Substitutions in an antibody Fv modelled against ribosome hibernation promoting factor

The target was ribosome hibernation promoting factor from Bacteroidota: MKVHTEAVQFKADQKLINFIEKRLAKMEQYFDRIIEARVILKLENSGQIKDKVAEVSLSVPGDTIFVKETNKSFEASIDGAADALKRQLLKYKEKVKGY

The starting Fv, numbered sequentially along each chain, was: VH: QVQLQQSGPRLVRPSQTLSLTCAISGDSIRTTKYGWSWIRQSPSRGLEWLGRTYYFGRIINDYAVSVKSRITVNPDTSRNQFTLQLNSVTPEDTALYYCARINLGFFKPLFDYWGQGTLVTVSS VL: QSALTQPASVSGSPGQSITISCTGTSSDIGLNYLVSWYQQHPDKAPKVLLYDRNKRRSGVSSRFSGSKSGNTASLTISGLQAEDQADYHCSSYVFGPVWVFGGGTKLTVL

The predicted pose of the binder on its target:
């Protein structure tokens, strides 16, 4: 599965990029027909402690799963996004398998 | 090139079933690359996606929540076509109905080939 | 499924620029980048102009551009031409699948 990571108006370090790729690669254990993952990292200009935004999409046959998480760090946002993606992938998997 | 040809009645009475057919040429309905959708258009509601059918291990159907209790989309592989059935119609179902193709493999939520459209009027 | 709000009509003169707005909610337009624009001439099916909020379909003029801010997407047509006179529809996409469309905007080129 290809993972495309973009950071908006900042440069993500390689450790963060590697963390994202490793964490999202685990999604393939839930469904083996994921086409690609797209990650957009943003800093929310709200003055809040939780200002690290991760927007993550997974392309699957016939649909695109999208989640958005905000937390104190990008790693925490990616972990929350991965948990939400897992729930949506299992729901999609149940739909395409039947009951 | 792919071509979608629609057929079906243009006038339907309230409470009856609206039925339309879309014949496919240049592609196979059994393909795993594409899905087959129905979309309607009215002045009051604009464009509205109704549902689709596609093959992914088995026949999969997805329906819009607004019509889910009344809609059926059926593929017919022997005739290379698919149908729309919308039960219990009211005048609010009066619209221009289109069939359309969507790409499944590199999914983009857009419809690349459309039928010619069928204006269906629901009135007594 | 909720409709997206578009102005019923807009007009412009040849050579001018116009913008068509498409306003939804945080559950559709504001949710993700999956926003599309369709052009529809009289008696014809819609055709895709833009997808992924701002990407042009192959063969579409660079005079068409798109943007999104918050819950509002915008289609801008620069250098208006008579052939641009058509209906324009926006759409938002959500996992399920769910398409949410606007009511359409009639563009008149004066």
């Amino acid at each position: 599965m290809k993972v495309h990571t973009e950071a908006v108006q900042f440069k993500a370090d390689q450790k963060l990029i590697n963390f994202i790729e490793k964490r999202l690669a685990k999604m393939e254990q839930y469904f083996d027909r994921i086409i690609e993952a797209r990650v957009i990292l943003k800093l929310e200009n709200s003055g809040q402690i939780k200002d690290k935004v991760a927007e993550v999409s997974l392309s699957v046959p016939g649909d695109t799963i999208f989640v958005k998480e905000t937390n104190k760090s990008f790693e925490a946002s990616i972990d929350g996004a991965a948990d939400a993606l897992k729930r949506q992938l299992l729901k999609y998997k149940e739909k395409v398998k039947g009951y | 090139q792919v071509q979608l040809q629609q057929s079906g009645p243009r006038l339907v009475r309230p409470s009856q079933t609206l039925s339309l057919t879309c014949a496919i040429s240049g592609d196979s309905i059994r393909t795993t690359k594409y899905g087959w959708s129905w979309i309607r258009q009215s002045p009051s509601r604009g464009l509205e996606w109704l549902g689709r059918t596609y093959y992914f291990g088995r026949i999969i159907n997805d329906y819009a929540v607004s019509v889910k209790s009344r809609i059926t989309v059926n593929p017919d592989t022997s005739r290379n076509q698919f149908t729309l059935q919308l039960n219990s119609v009211t005048p609010e179902d009066t619209a221009l109905y289109y069939c359309a193709r969507i790409n499944l493999g590199f999914f983009k939520p857009l419809f690349d080939y459309w039928g010619q459209g069928t204006l269906v009027t629901v009135s007594s | 499924q909720s409709a997206l709000t578009q102005p019923a009509s807009v007009s412009g003169s040849p050579g001018q620029s116009i913008t068509i707005s498409c306003t939804g909610t945080s559950s559709d337009i504001g949710l993700n980048y999956l926003v599309s624009w369709y052009q529809q001439h009289p008696d014809k099916a819609p055709k895709v102009l833009l997808y992924d909020r701002n990407k042009r379909r192959s063969g579409v003029s660079s005079r068409f551009s798109g943007s999104k801010s918050g819950n509002t997407a915008s289609l801008t047509i620069s250098g208006l031409q008579a052939e641009d006179q058509a209906d324009y529809h926006c759409s938002s996409y959500v996992f399920g699948p769910v398409w949410v469309f606007g009511g359409g905007t009639k563009l008149t080129v004066l």

All structures, and the effect of every substitution, were inferred from computational predictions rather than measured.

The first design carried heavy R58A + light G96W. Heavy R58 had hydrogen-bonded to the backbone of target K95, and the light G96 backbone to target D63 and K95. The design scored far below the starting Fv, which remained the reference, the best design so far and the basis for the next. The variant could not be placed reliably on the target, so neither a lost bond nor crowding by tryptophan could be established as the cause.

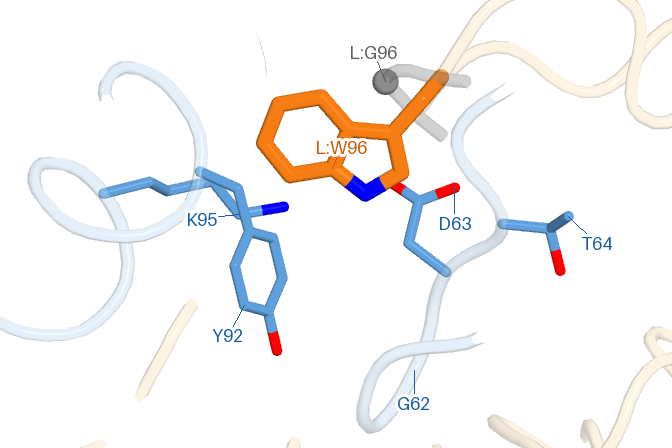
Light G96W is laid onto the earlier pose near target D63 and K95, with the old side chain gray, the new orange and target residues blue. Only one of the repeated predictions is pictured each time, with dashes for its possible hydrogen bonds; some don't hold up in repeat predictions, and the text doesn't count them.

Heavy Y54F removed the hydroxyl from a ring that only grazed target P61, K95 and V96. This design scored above the reference and replaced it. The phenylalanine rested against target G62, and shedding a polar group probably made the ring easier to bury.

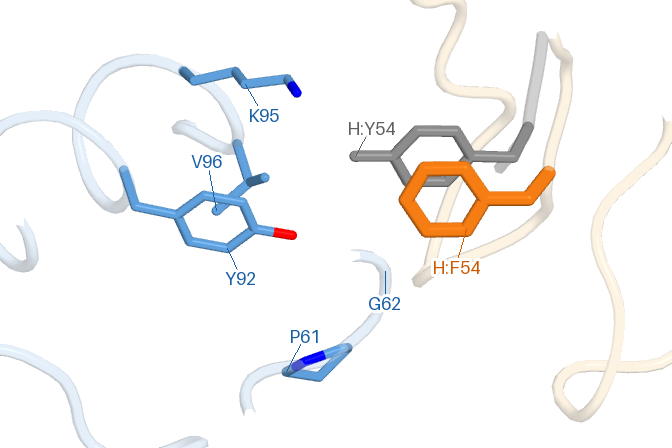
Heavy Y54F is shown with target P61, G62, K95 and V96.

Next came heavy F56L + light G96Q. Heavy F56 had lain against target F31, R33, P61, V96 and Y99, while light G96 made its two backbone bonds. The pair scored about level with the reference and was not kept. Leucine retained target P61, V96 and Y99, glutamine met target D63 and Y92, and heavy R52 gained a salt bridge to target D63. Gains and losses may have cancelled.

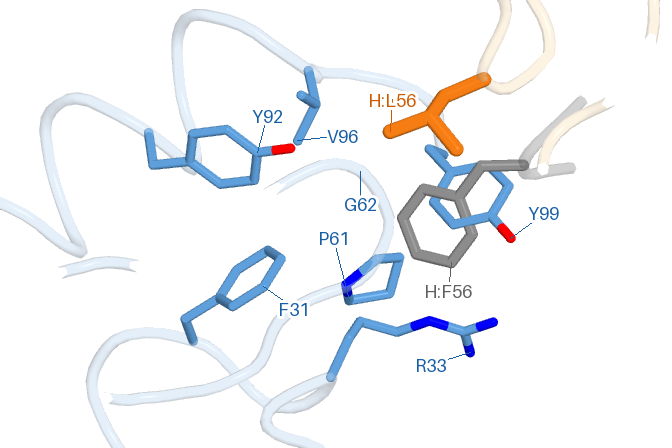
Heavy F56L is shown with target F31, R33, P61, V96 and Y99.

In heavy F107I + light L31F, the original heavy residue had touched target R38, S57 and T64, and the light residue target F66. The result scored far below the reference. Isoleucine contacted target E36, R38 and S59, while light F31 stayed on target F66. A branched side chain may have covered the target's strands less well than a flat ring, although either substitution could have been responsible.

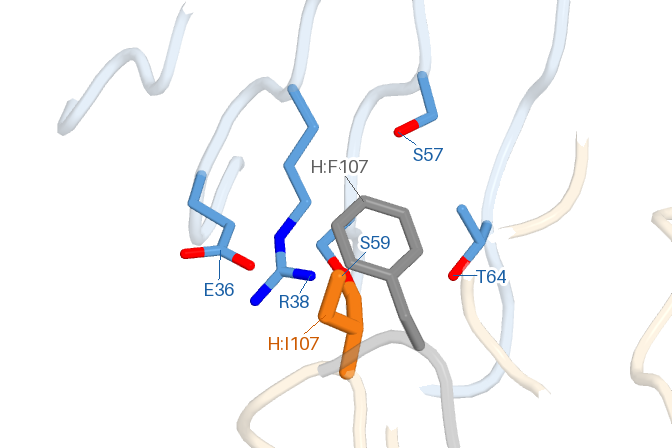
Heavy F107I is shown with target E36, R38, S57, S59 and T64.

Heavy F56A + heavy F107P removed two rings, one from the patch around target P61 and V96, the other from target R38, S57 and T64. This design scored below the reference. Both replacements only brushed the target, suggesting that too much buried surface had been given up.

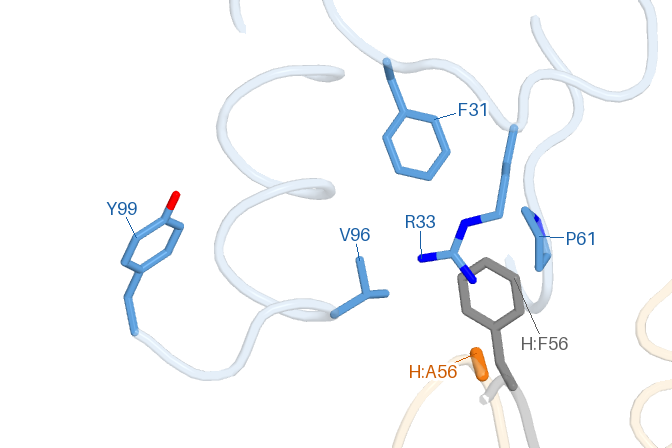
Heavy F56A is shown with target R33, P61 and V96.

Heavy F56E + light Y33R put charges in place of the ring beside target P61 and a tyrosine that had touched target I40 and E55 and hydrogen-bonded to K42. It scored below the reference. Glutamate formed a salt bridge with target R33, and arginine lay against target F66. The new ion pair apparently did not repay the lost aromatic contacts.

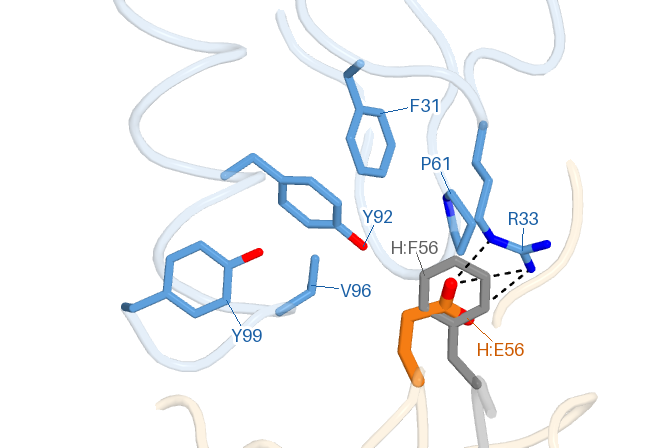
Heavy F56E is shown with target R33, P61 and V96.

Heavy F54I + heavy F56Y altered the residues lying against target G62 and the neighbouring P61 patch. The design scored about the same as the reference, which was retained. Isoleucine hardly reached target G62, while tyrosine kept target R33, P61 and V96. Close packing by heavy residue 54 thus seemed dispensable here.

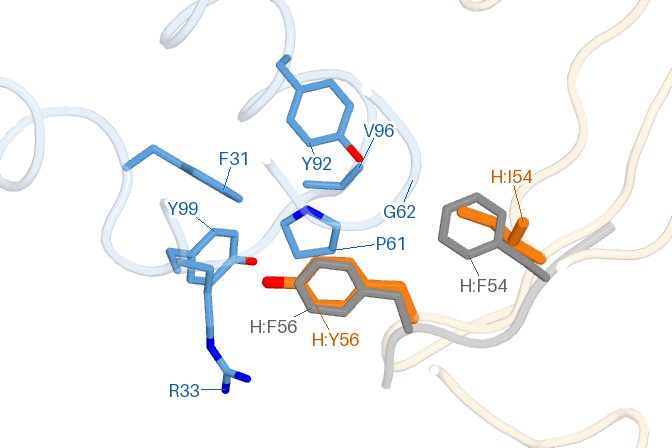
Heavy F54I + heavy F56Y is shown with target R33, P61, G62 and V96.

Another design combined heavy F106Y + light Y33V. Heavy F106 had contacted target E36 and S59, and light Y33 target I40, K42 and E55. Together the substitutions scored below the reference. The new tyrosine lay against target I35, and valine found no stable contact, probably because it was too short.

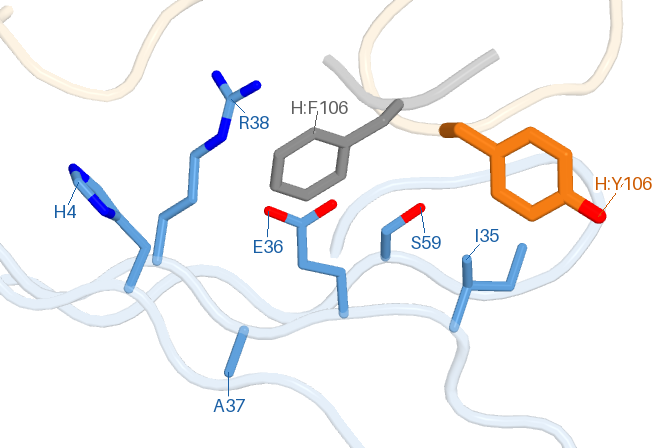
Heavy F106Y is shown with target I35, E36 and S59.

Heavy F107E + light G96N changed the ring over target R38, S57 and T64 and the glycine bonded to target D63 and K95. The variant scored below the reference. Asparagine kept only the backbone bond to target D63, and glutamate made no lasting contact. A carboxylate seemed a poor substitute for the ring, even at a site containing arginine.

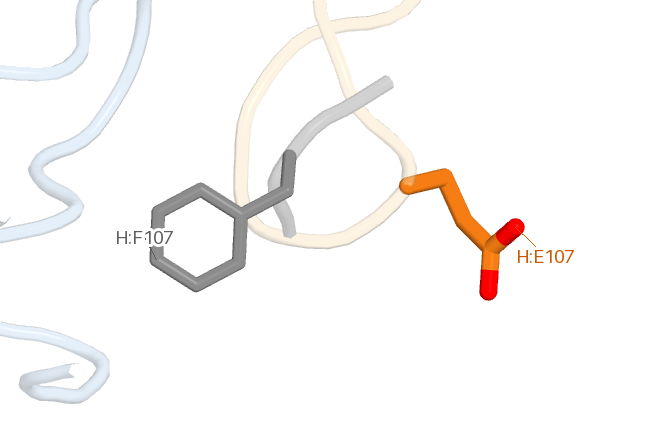
Heavy F107E is shown with the old binder laid onto the new pose and no target residue near enough to draw.

In heavy G57F + heavy F106P, the glycine had scarcely reached target Y99, and the phenylalanine had rested on target E36 and S59. This design scored above the reference, and both substitutions were carried forward. Heavy F57 lay against target R33, V96 and K97, and heavy P106 against target I35 and E36. The added ring may have buried more surface while proline stiffened its loop, but their contributions were not separated.

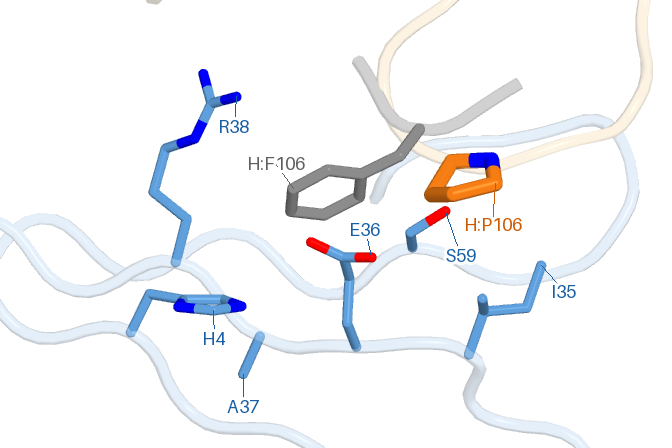
Heavy F106P is shown with target I35, E36 and S59.

Heavy F56I + heavy F107M followed. In the new reference, heavy F56 touched target F31, R33, P61 and V96, and heavy F107 spanned target E36, R38, S57, S59 and T64. The pair scored below that reference. Isoleucine held only target P61 and V96, and methionine had no steady partner, suggesting that hydrophobicity alone was insufficient at heavy position 107.

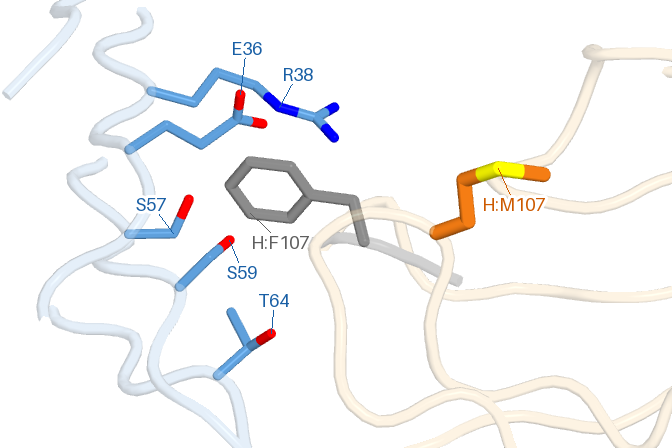
Heavy F107M is shown with target E36, R38, S57, S59 and T64.

Heavy L104V + light Y93R replaced a leucine on target G62 and a tyrosine that lay against target D63 and T64 and hydrogen-bonded to both. The design scored far below the reference. Valine kept target G62 and added a backbone bond to it, while arginine touched target D63 and bonded to T64. These contacts did not readily explain so large a drop, though losing the tyrosine's ring and its bond to target D63 may have mattered.

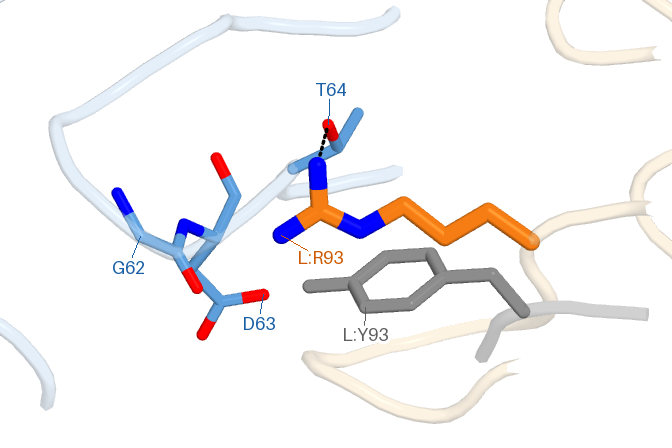
Light Y93R is shown with target G62, D63 and T64.

With heavy F56W + heavy F107Q, the ring on target F31, R33, P61 and V96 grew larger, and the ring spanning the target's strands became an amide. This combination scored below the reference. Tryptophan kept only target R33 and P61, and glutamine engaged only target R38, with a hydrogen bond. A local polar contact probably could not replace broad packing.

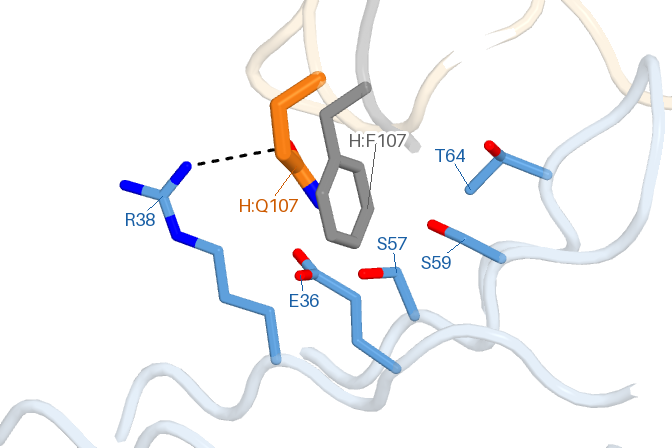
Heavy F107Q is shown with target E36, R38, S57, S59 and T64.

Heavy R52N + heavy F56T shortened two residues of one loop. The arginine had bonded to the backbone of target G62 but sat near the like charge of target K95, and the phenylalanine had covered the target P61 patch. Scoring above the reference, this design took its place. Asparagine made no stable contact and threonine touched only target P61, but the pose shifted: heavy F57 reached target P61, and heavy L104 met target D63 and formed a backbone bond with T64. Relief of repulsion and room to settle differently were both plausible causes.

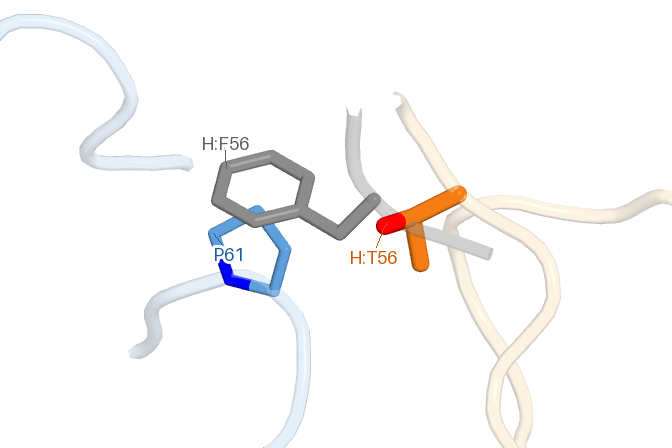
Heavy F56T is shown beside target P61, with the old binder laid onto the new pose.

Heavy P106I changed a proline that now sat against target E36, A37, R38, S57 and S59. On its own, it scored far below the reference. Isoleucine reached a similar surface, but heavy P109 lost target T64, light L31 lost target K68, and light R53 lost target F66. Proline probably held a loop shape that supported contacts elsewhere in this pose.

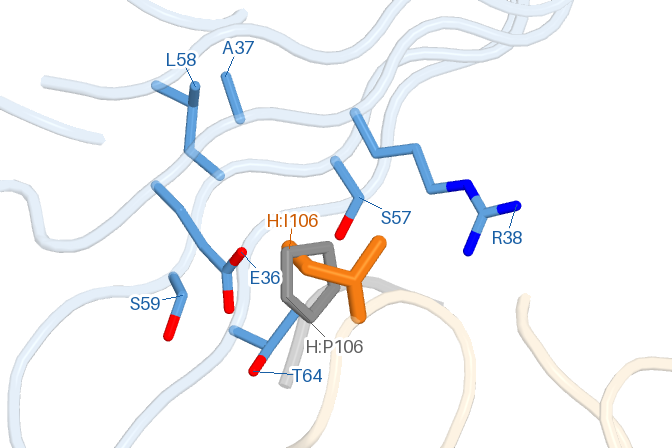
Heavy P106I is shown with target E36, A37, R38, S57, L58 and S59.

Heavy F54L + light F95N replaced one ring on target G62 and another spread across target D63, T64, I65, Q88 and Y92. The pair scored far below the reference. Leucine only skimmed target G62, and asparagine hydrogen-bonded to target Q88 and the F66 backbone. Since an earlier design had tolerated isoleucine at heavy position 54, loss of the light-chain ring was the likelier cause.

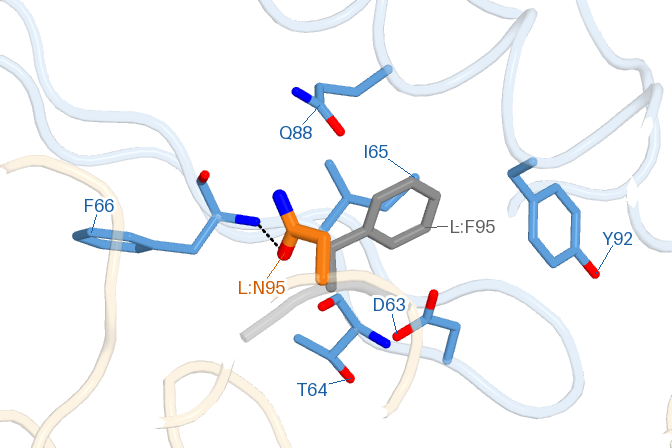
Light F95N is shown with target D63, T64, I65, F66, Q88 and Y92.

The best design overall carried heavy R52N + Y54F + F56T + G57F + F106P with an unchanged light chain. It scored far above the start, and its interface was predicted with confidence.

Its sequence was: VH: QVQLQQSGPRLVRPSQTLSLTCAISGDSIRTTKYGWSWIRQSPSRGLEWLGNTFYTFRIINDYAVSVKSRITVNPDTSRNQFTLQLNSVTPEDTALYYCARINLGPFKPLFDYWGQGTLVTVSS VL: QSALTQPASVSGSPGQSITISCTGTSSDIGLNYLVSWYQQHPDKAPKVLLYDRNKRRSGVSSRFSGSKSGNTASLTISGLQAEDQADYHCSSYVFGPVWVFGGGTKLTVL

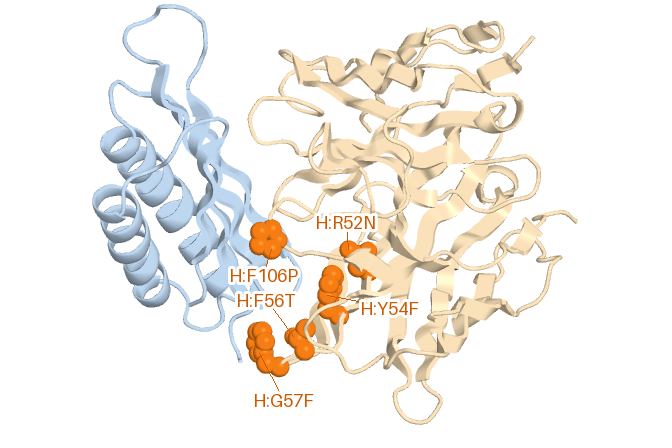
The final complex is shown with the target pale blue, the binder pale orange and side chains that differ from the start as orange spheres.

For this target, the predictions favored aromatic cover of the exposed strands. Heavy F107 ended up across target R38, I40, E55, V56, S57 and F66, and every design replacing it scored lower, although each had a second substitution. Beside it, heavy position 106 strongly preferred proline to isoleucine. Light F95 bridged a target strand and helix, light Y93 and the light G96 backbone bonded to target D63, and heavy L104 lay against target G62 and D63.

Around target P61, G62 and V96, the predictions favored phenylalanine at heavy position 54 and, alongside heavy P106, at 57. With those in place, smaller polar residues at heavy positions 52 and 56 were favored as a pair, leaving acidic heavy D62 to partner target K95. The changes to avoid for predicted binding were exchanging the rings of heavy F107, light Y93 or light F95 for nonaromatic side chains, even ones offering new hydrogen bonds, and giving up heavy P106 for a branched residue in the final pose.